# Design review of a minibinder against an Epibacterium ulvae Roadblock/LC7 protein

The starting design was a 65-residue minibinder that lay with its first strand and first helix against the target, a Roadblock/LC7 domain-containing protein from Epibacterium ulvae.

Target sequence: MTPQRSRRAIEQELTAIRASAMGCGLVAFGDLKTQSVLAESRDAIWKGAQLERLFTEACQALSLLEHVAGQPDHLVALAPDEARIFVRHRHDIIMLAGADLTEMQALIPKVRDILHIGAT

Starting binder sequence: MEIYIIEMTFSKVNEDEAKEIAKIAAKMTGKKVLSEEYELFREVGDDPNKPPRYHVRVTFVVEED

Co-folded model of the target and the binder:
């Protein structure tokens, strides 16, 4: 496991992203291969167990897609009362969740920057 | 009845693959799916030499309860 310092630095970046859009209540970074959340920033309404469950379920579905057409570059899910965006680079995933899809879509470039720093 | 939409972006996907992708996407709704319709569409960018992107959009009618 990466030392505390590395996770804290990532969570500070995730918090900055979440704070830049009022319609975003959750930003989480994790690994598709292990299906686990590695760092996160969330509003108090989000419970940790809820985040873990949603992230794991999404990774399981994305893993099935690998056998069909490969992994998508990103995925948008729109439910009646919330939106979720998953952005992938290799096995790294950032999940966004909140009430305003348009505001969260505007965050995608910043999210890609975080993912590419880790990959390059 | 409620509408749930999932859109996925791929570098390459054909119609047969999109059909199977739609079935897998249903699992992400977390709800009872009453019907599903998918669209496969090709995004052409400003650069004609750059490979196209493919979007699979699946629209689900799901049970509220």
């Amino acid at each position: 496991m990466t030392p505390q310092r590395s996770r804290r630095a990532i969570e500070q970046e995730l918090t900055a992203i979440r704070a830049s859009a009022m319609g975003c209540g959750l930003v989480a970074f994790g690994d598709l291969k292990t299906q686990s959340v590695l760092a996160e920033s969330r509003d108090a309404i989000w419970k940790g167990a809820q985040l873990e469950r949603l992230f794991t379920e999404a990774c399981q579905a994305l893993s099935l897609l690998e056998h069909v057409a490969g992994q998508p570059d990103h995925l948008v899910a729109l439910a009646p009362d919330e939106a979720r965006i998953f952005v992938r680079h290799r096995h790294d995933i950032i999940m966004l969740a909140g009430a305003d899809l348009t505001e969260m879509q505007a965050l995608i470039p910043k999210v890609r920057d975080i993912l590419h720093i880790g990959a390059t | 009845m409620e509408i749930y939409i999932i859109e996925m972006t791929f570098s390459k996907v054909n119609e047969d693959e999109a059909k199977e992708i739609a079935k897998i996407a249903a699992k992400m709704t977390g709800k009872k799916v009453l019907s599903e319709e998918y669209e496969l569409f090709r995004e052409v960018g400003d650069d004609p030499n750059k490979p196209p992107r493919y979007h699979v959009r699946v629209t689900f009618v799901v049970e509220e309860d």

The binder's first strand formed backbone hydrogen bonds with target Asp73, His74, Val76 and Leu78, while its helix rested on the target helix at Ala61, Leu64, Leu65 and Val68. Binder Phe10 met the loop joining those two target elements. However plausible they look, all structures and binding effects here were computed, not measured. Each mutant was built on the best design so far, the running best, and compared with it.

## p.Lys50Arg

Binder Lys50 sat in a loop, with no lasting contact with the target. According to the prediction, the arginine mutant bound much like the running best, and it was not kept. Arg50 lay near target Arg112, another positive charge, so it apparently found no useful partner.

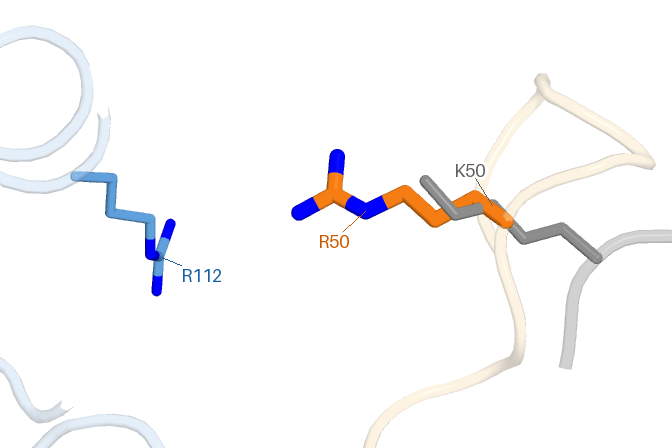
The p.Lys50Arg site near target Arg112, with the old binder overlaid on the new pose, the old side chain gray, the new one orange and the target residue blue. Throughout, dashed lines are the polar contacts of just the one model drawn; the text goes by what most predictions agree on, which may be fewer bonds.

## p.Arg53Phe

Arg53, on the binder's third strand, formed a salt bridge with target Asp73. Benchmarked against the running best, the phenylalanine mutant ranked lower for predicted binding. Phe53 only grazed Asp73, binder Tyr4 shifted from target Ala77 to Leu78, and binder Ile24 lost target Ala61. The cost could have come from the missing charge pair or from accommodating the ring.

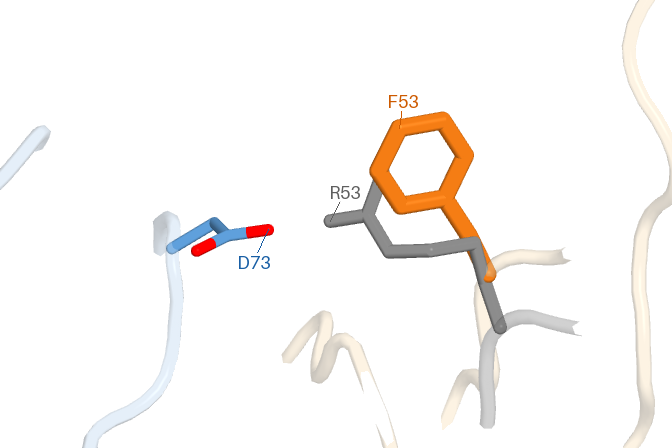
The p.Arg53Phe site beside target Asp73.

## p.Ile6Pro

Ile6, midway along the binder's first strand, rested against target Leu75 and Ala77. With proline in its place, the modelled binder appeared to underperform the running best by a wide margin. It could not be placed reliably on the target. Proline lacks an amide hydrogen and restricts the backbone, so it probably distorted the pairing strand.

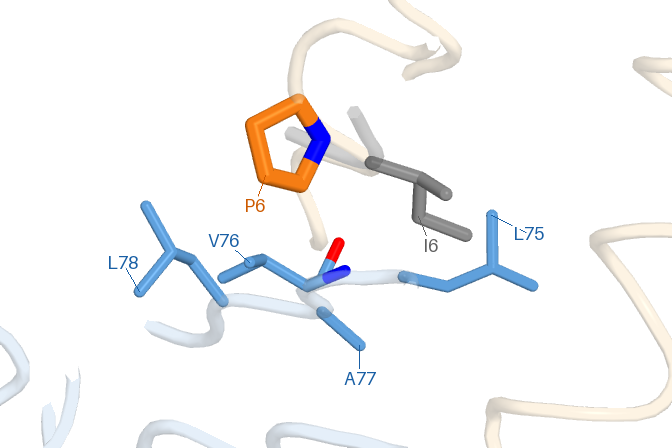
The p.Ile6Pro site with target Leu75, Val76, Ala77 and Leu78.

## p.Asp16Glu

Asp16, in the binder's helix, had no consistent partner on the target. The computed interaction was essentially unaffected by glutamate, and the starting design remained the running best. Glu16 kept the negative charge and, despite its extra length, found no partner either.

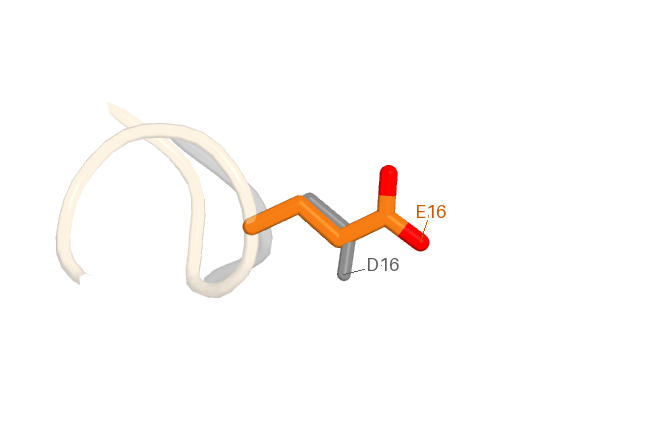
The p.Asp16Glu site, with no target residue near enough to show.

## p.Thr9Ile

Binder Thr9 hydrogen-bonded through its backbone to target Asp73 and His74. There was reason to expect that p.Thr9Ile made binding weaker. Ile9 kept the pairing and added packing against His74, so the contacts did not explain the decline.

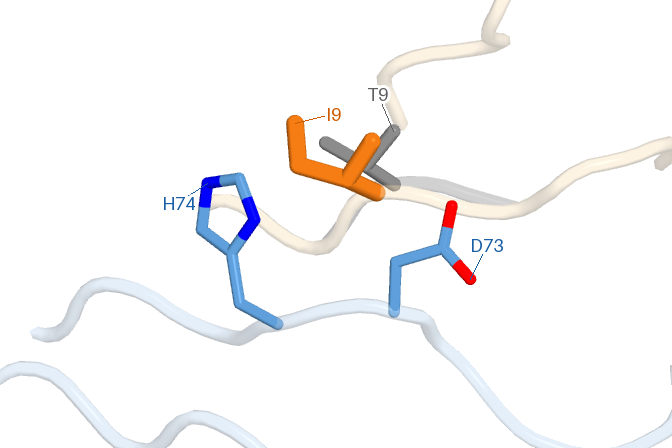
The p.Thr9Ile site opposite target Asp73 and His74.

## p.Met28Leu

Met28 reached from the binder's helix to target Ala61 and Leu75. The leucine mutant was predicted to bind worse than the running best. Leu28 retained both contacts and added target Ala58, while binder Tyr4 lost target Ala77. Flexible, unbranched methionine may have fitted between the target's helix and strand more comfortably than branched leucine.

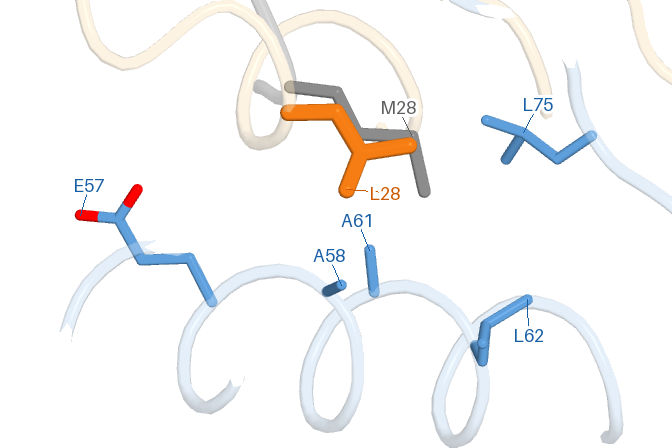
The p.Met28Leu site among target Glu57, Ala58, Ala61, Leu62 and Leu75.

## p.Ile3Met

Ile3, early in the binder's first strand, only brushed target Leu78 and Pro80. Against the running best, the methionine mutant ranked far lower for predicted binding. No dependable binding arrangement emerged. Such light contacts could hardly explain this, but the beta-branched isoleucine may have supported the binder's own strand or core.

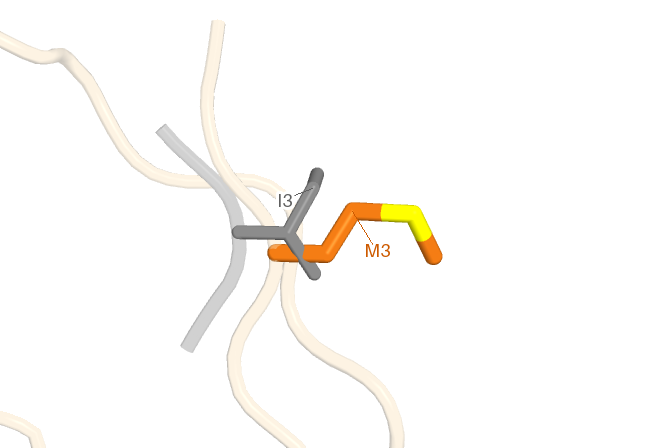
The p.Ile3Met site, with no target residue within drawing range.

## p.Arg53Asn

This mutation replaced binder Arg53, the salt-bridge partner of target Asp73, with a short neutral amide. With asparagine in place, the modelled binder appeared to match the running best, and the mutation was not adopted. Asn53 made no persistent target contact. The salt bridge therefore seemed dispensable, suggesting that the earlier penalty arose from phenylalanine itself.

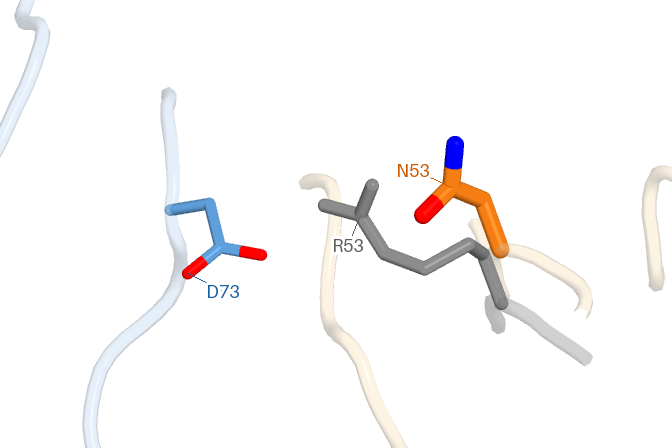
The p.Arg53Asn site beside target Asp73.

## p.Phe10Thr

Phe10, at the end of the binder's pairing segment, lay against target loop residues Ala69, Gln71 and Pro72. The predicted interaction suffered severely with threonine there. The binder's placement became uncertain, probably because a small polar side chain could not replace the broad surface that the ring offered the loop.

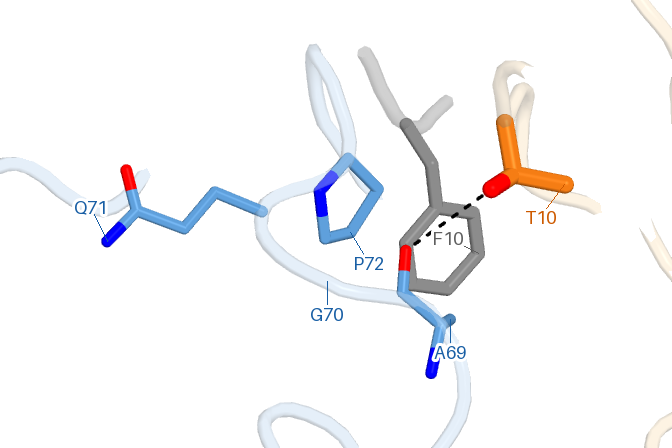
The p.Phe10Thr site with target Ala69, Gly70, Gln71 and Pro72.

## p.Glu17Leu

Glu17, on the binder's helix, touched target Val68 and Ala69. The calculations gave reason to expect weaker binding with leucine. Leu17 kept both contacts, and binder Ile21 also reached target Ala69, so no lost contact accounted for the result. Glutamate may better suit a partly exposed position, where its methylene groups can pack while its charge stays in water.

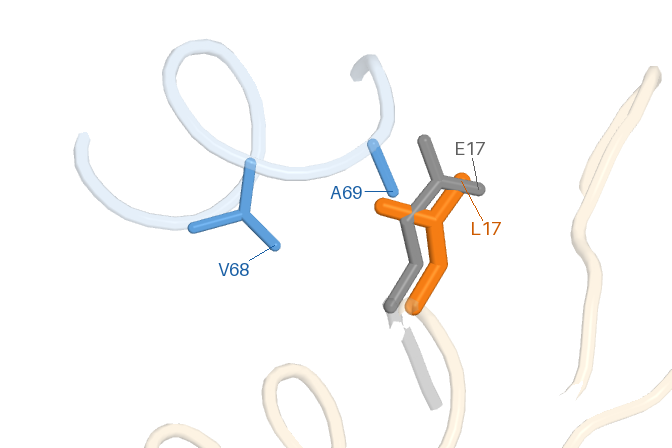
The p.Glu17Leu site next to target Val68 and Ala69.

## p.Tyr4Phe

Tyr4, on the binder's first strand, covered target Ala77 and Ala79. According to the prediction, the phenylalanine mutant bound better than the running best, and it took over that role. Phe4 covered the same alanines. Removing the hydroxyl plausibly suited this nonpolar patch, sparing the cost of taking a polar group out of water.

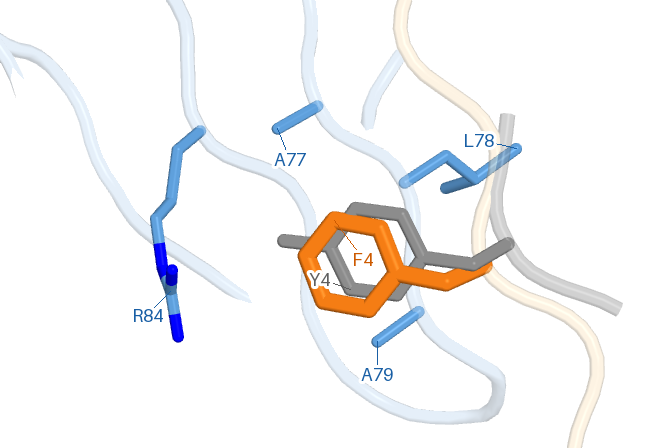
The p.Tyr4Phe site with target Ala77, Leu78, Ala79 and Arg84.

## p.Glu7Leu, p.Tyr38His and p.Asp46Lys

Binder Glu7 paired through its backbone with target Val76, whereas binder Tyr38, on the second strand, and Asp46, in a loop, had no regular target contact. Benchmarked against the running best, the triple mutant ranked about equally for predicted binding and was set aside. Leu7 preserved the pairing, and His38 and Lys46 stayed unengaged. Position 7 probably contributed mainly through its backbone, although opposing effects could have cancelled.

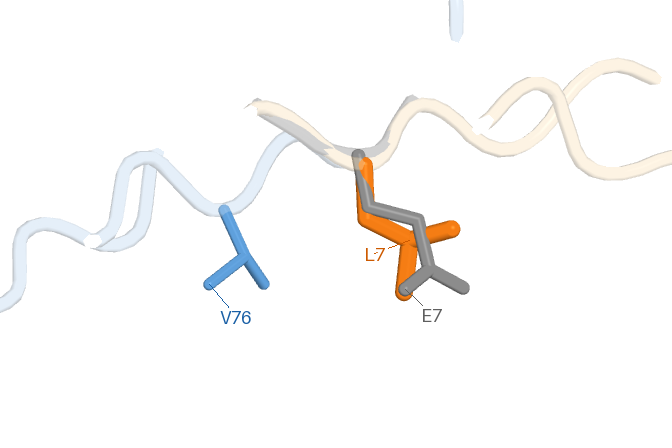
The p.Glu7Leu site opposite target Val76.

## p.Ile5Ala

Binder Ile5 shared a backbone hydrogen bond with target Leu78. With alanine in place, the binder appeared in the calculations to underperform the running best. The hydrogen bond survived, so the likelier cause was the loss of isoleucine's bulk or of its preference for strands.

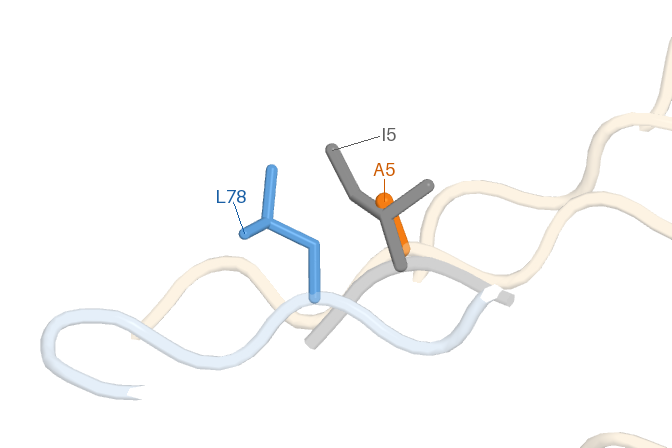
The p.Ile5Ala site opposite target Leu78.

## p.Lys27Gln, p.Phe41Arg and p.Asp46Lys

Lys27, on the binder's helix, leaned on target Leu64, while neither Phe41, on its second strand, nor its loop residue Asp46 steadily engaged the target. The predicted interaction benefited, and all three mutations joined Phe4 in the running best. Gln27 only skimmed Leu64, Arg41 and Lys46 found no stable partners, and binder Val13 lost target Ala69.

These contacts did not explain the gain. A change in surface charge or polarity may have helped, but no single mutation could be credited.

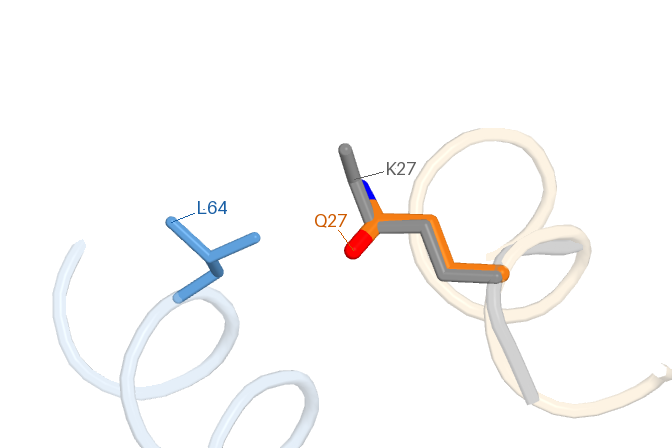
The p.Lys27Gln site beside target Leu64.

## p.Ile6Val

This mutation trimmed one carbon from binder Ile6, which touched target Leu75 and Ala77. There was reason to expect stronger binding, and the mutant became the running best. Val6 retained only Leu75, binder Met28 gained target Phe86, and binder Thr9 lost its backbone bond to target His74. Unlike proline, valine favors a regular strand, and its smaller size may have let the surfaces settle into a better fit.

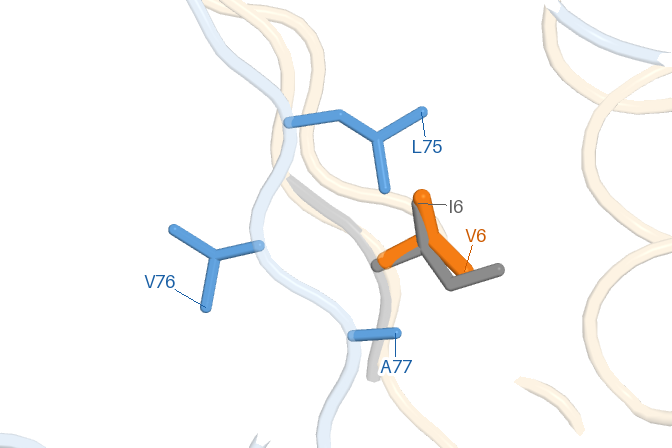
The p.Ile6Val site with target Leu75, Val76 and Ala77.

## p.Ile24Arg

Ile24, on the binder's helix, nestled among target Ala61, Leu64 and Leu65. The prediction had the arginine mutant binding far worse than the running best. No trustworthy model of the complex resulted. A long, charged side chain was probably too costly to bury in this hydrophobic patch.

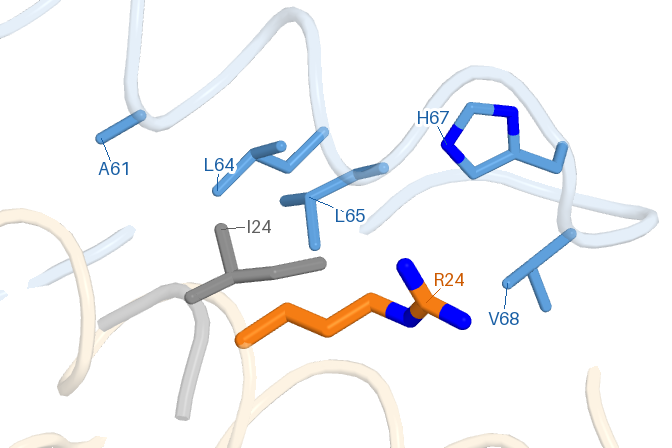
The p.Ile24Arg site among target Ala61, Leu64, Leu65, His67 and Val68.

## p.Phe4Tyr, p.Glu7Lys and p.Phe10His

Along the binder's first strand, Phe4 covered target Ala77 and Ala79, Glu7 paired with target Val76, and Phe10 spanned the target loop from Ala69 to Pro72. Compared with the running best, the triple mutant ranked far lower for predicted binding. Tyr4 touched target Leu78 and Ala79, Lys7 kept the pairing, and His10 retained only Pro72. Reduced loop coverage was a plausible cause, consistent with p.Phe10Thr, but the mutant also undid a favorable change at position 4, and the effects could not be separated.

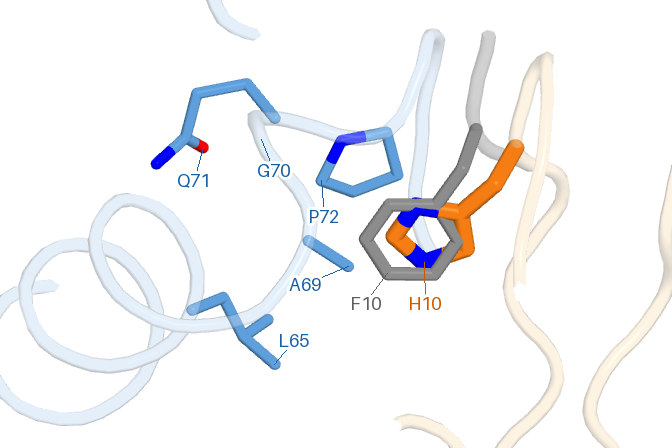
The p.Phe10His site with target Leu65, Ala69, Gly70, Gln71 and Pro72.

## The resulting design

The overall best design carried p.Tyr4Phe, p.Ile6Val, p.Lys27Gln, p.Phe41Arg and p.Asp46Lys. It ranked far above the start for predicted binding, and its interface was modelled with confidence.

Final binder sequence: MEIFIVEMTFSKVNEDEAKEIAKIAAQMTGKKVLSEEYELRREVGKDPNKPPRYHVRVTFVVEED

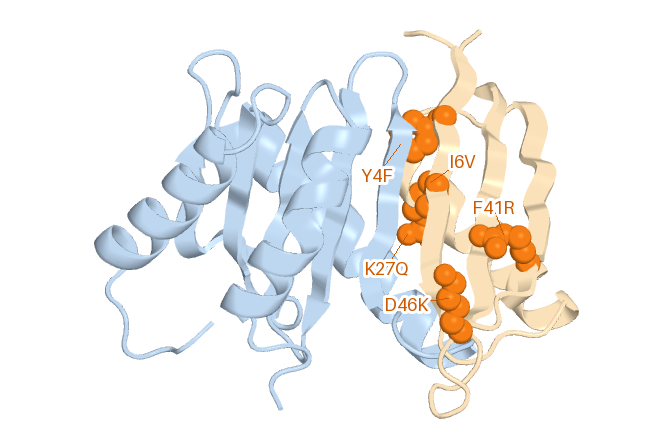
The whole final complex, with the target pale blue, the binder pale orange and the side chains that differ from the start as orange spheres.

## What the predictions favored

The favored binder paired its backbone at positions 5, 7 and 9 with target Leu78, Val76 and Asp73. Side chains still mattered there: isoleucine was preferred to alanine at 5 and threonine to isoleucine at 9, while 7 seemed more permissive. On the same strand, the predictions favored Phe4 over tyrosine on target Ala77 and Ala79, a compact, beta-branched Val6 on target Leu75, and the large nonpolar ring of Phe10 across the target loop.

On the binder's helix, they favored hydrophobic Ile24 against target Ala61, Leu64 and Leu65, flexible Met28 reaching target Leu75 and Phe86, and polar Glu17 beside target Val68 and Ala69. The salt bridge to target Asp73 appeared optional, although phenylalanine was a poor replacement for binder Arg53.

The predictions argued most strongly against proline in the pairing strand, arginine at binder position 24, a smaller polar residue at 10, and methionine in place of Ile3, despite that residue's marginal contact. Extra hydrophobic contact was no guarantee of improvement, since the mutations that added it at binder positions 9, 17 and 28 all lowered predicted binding.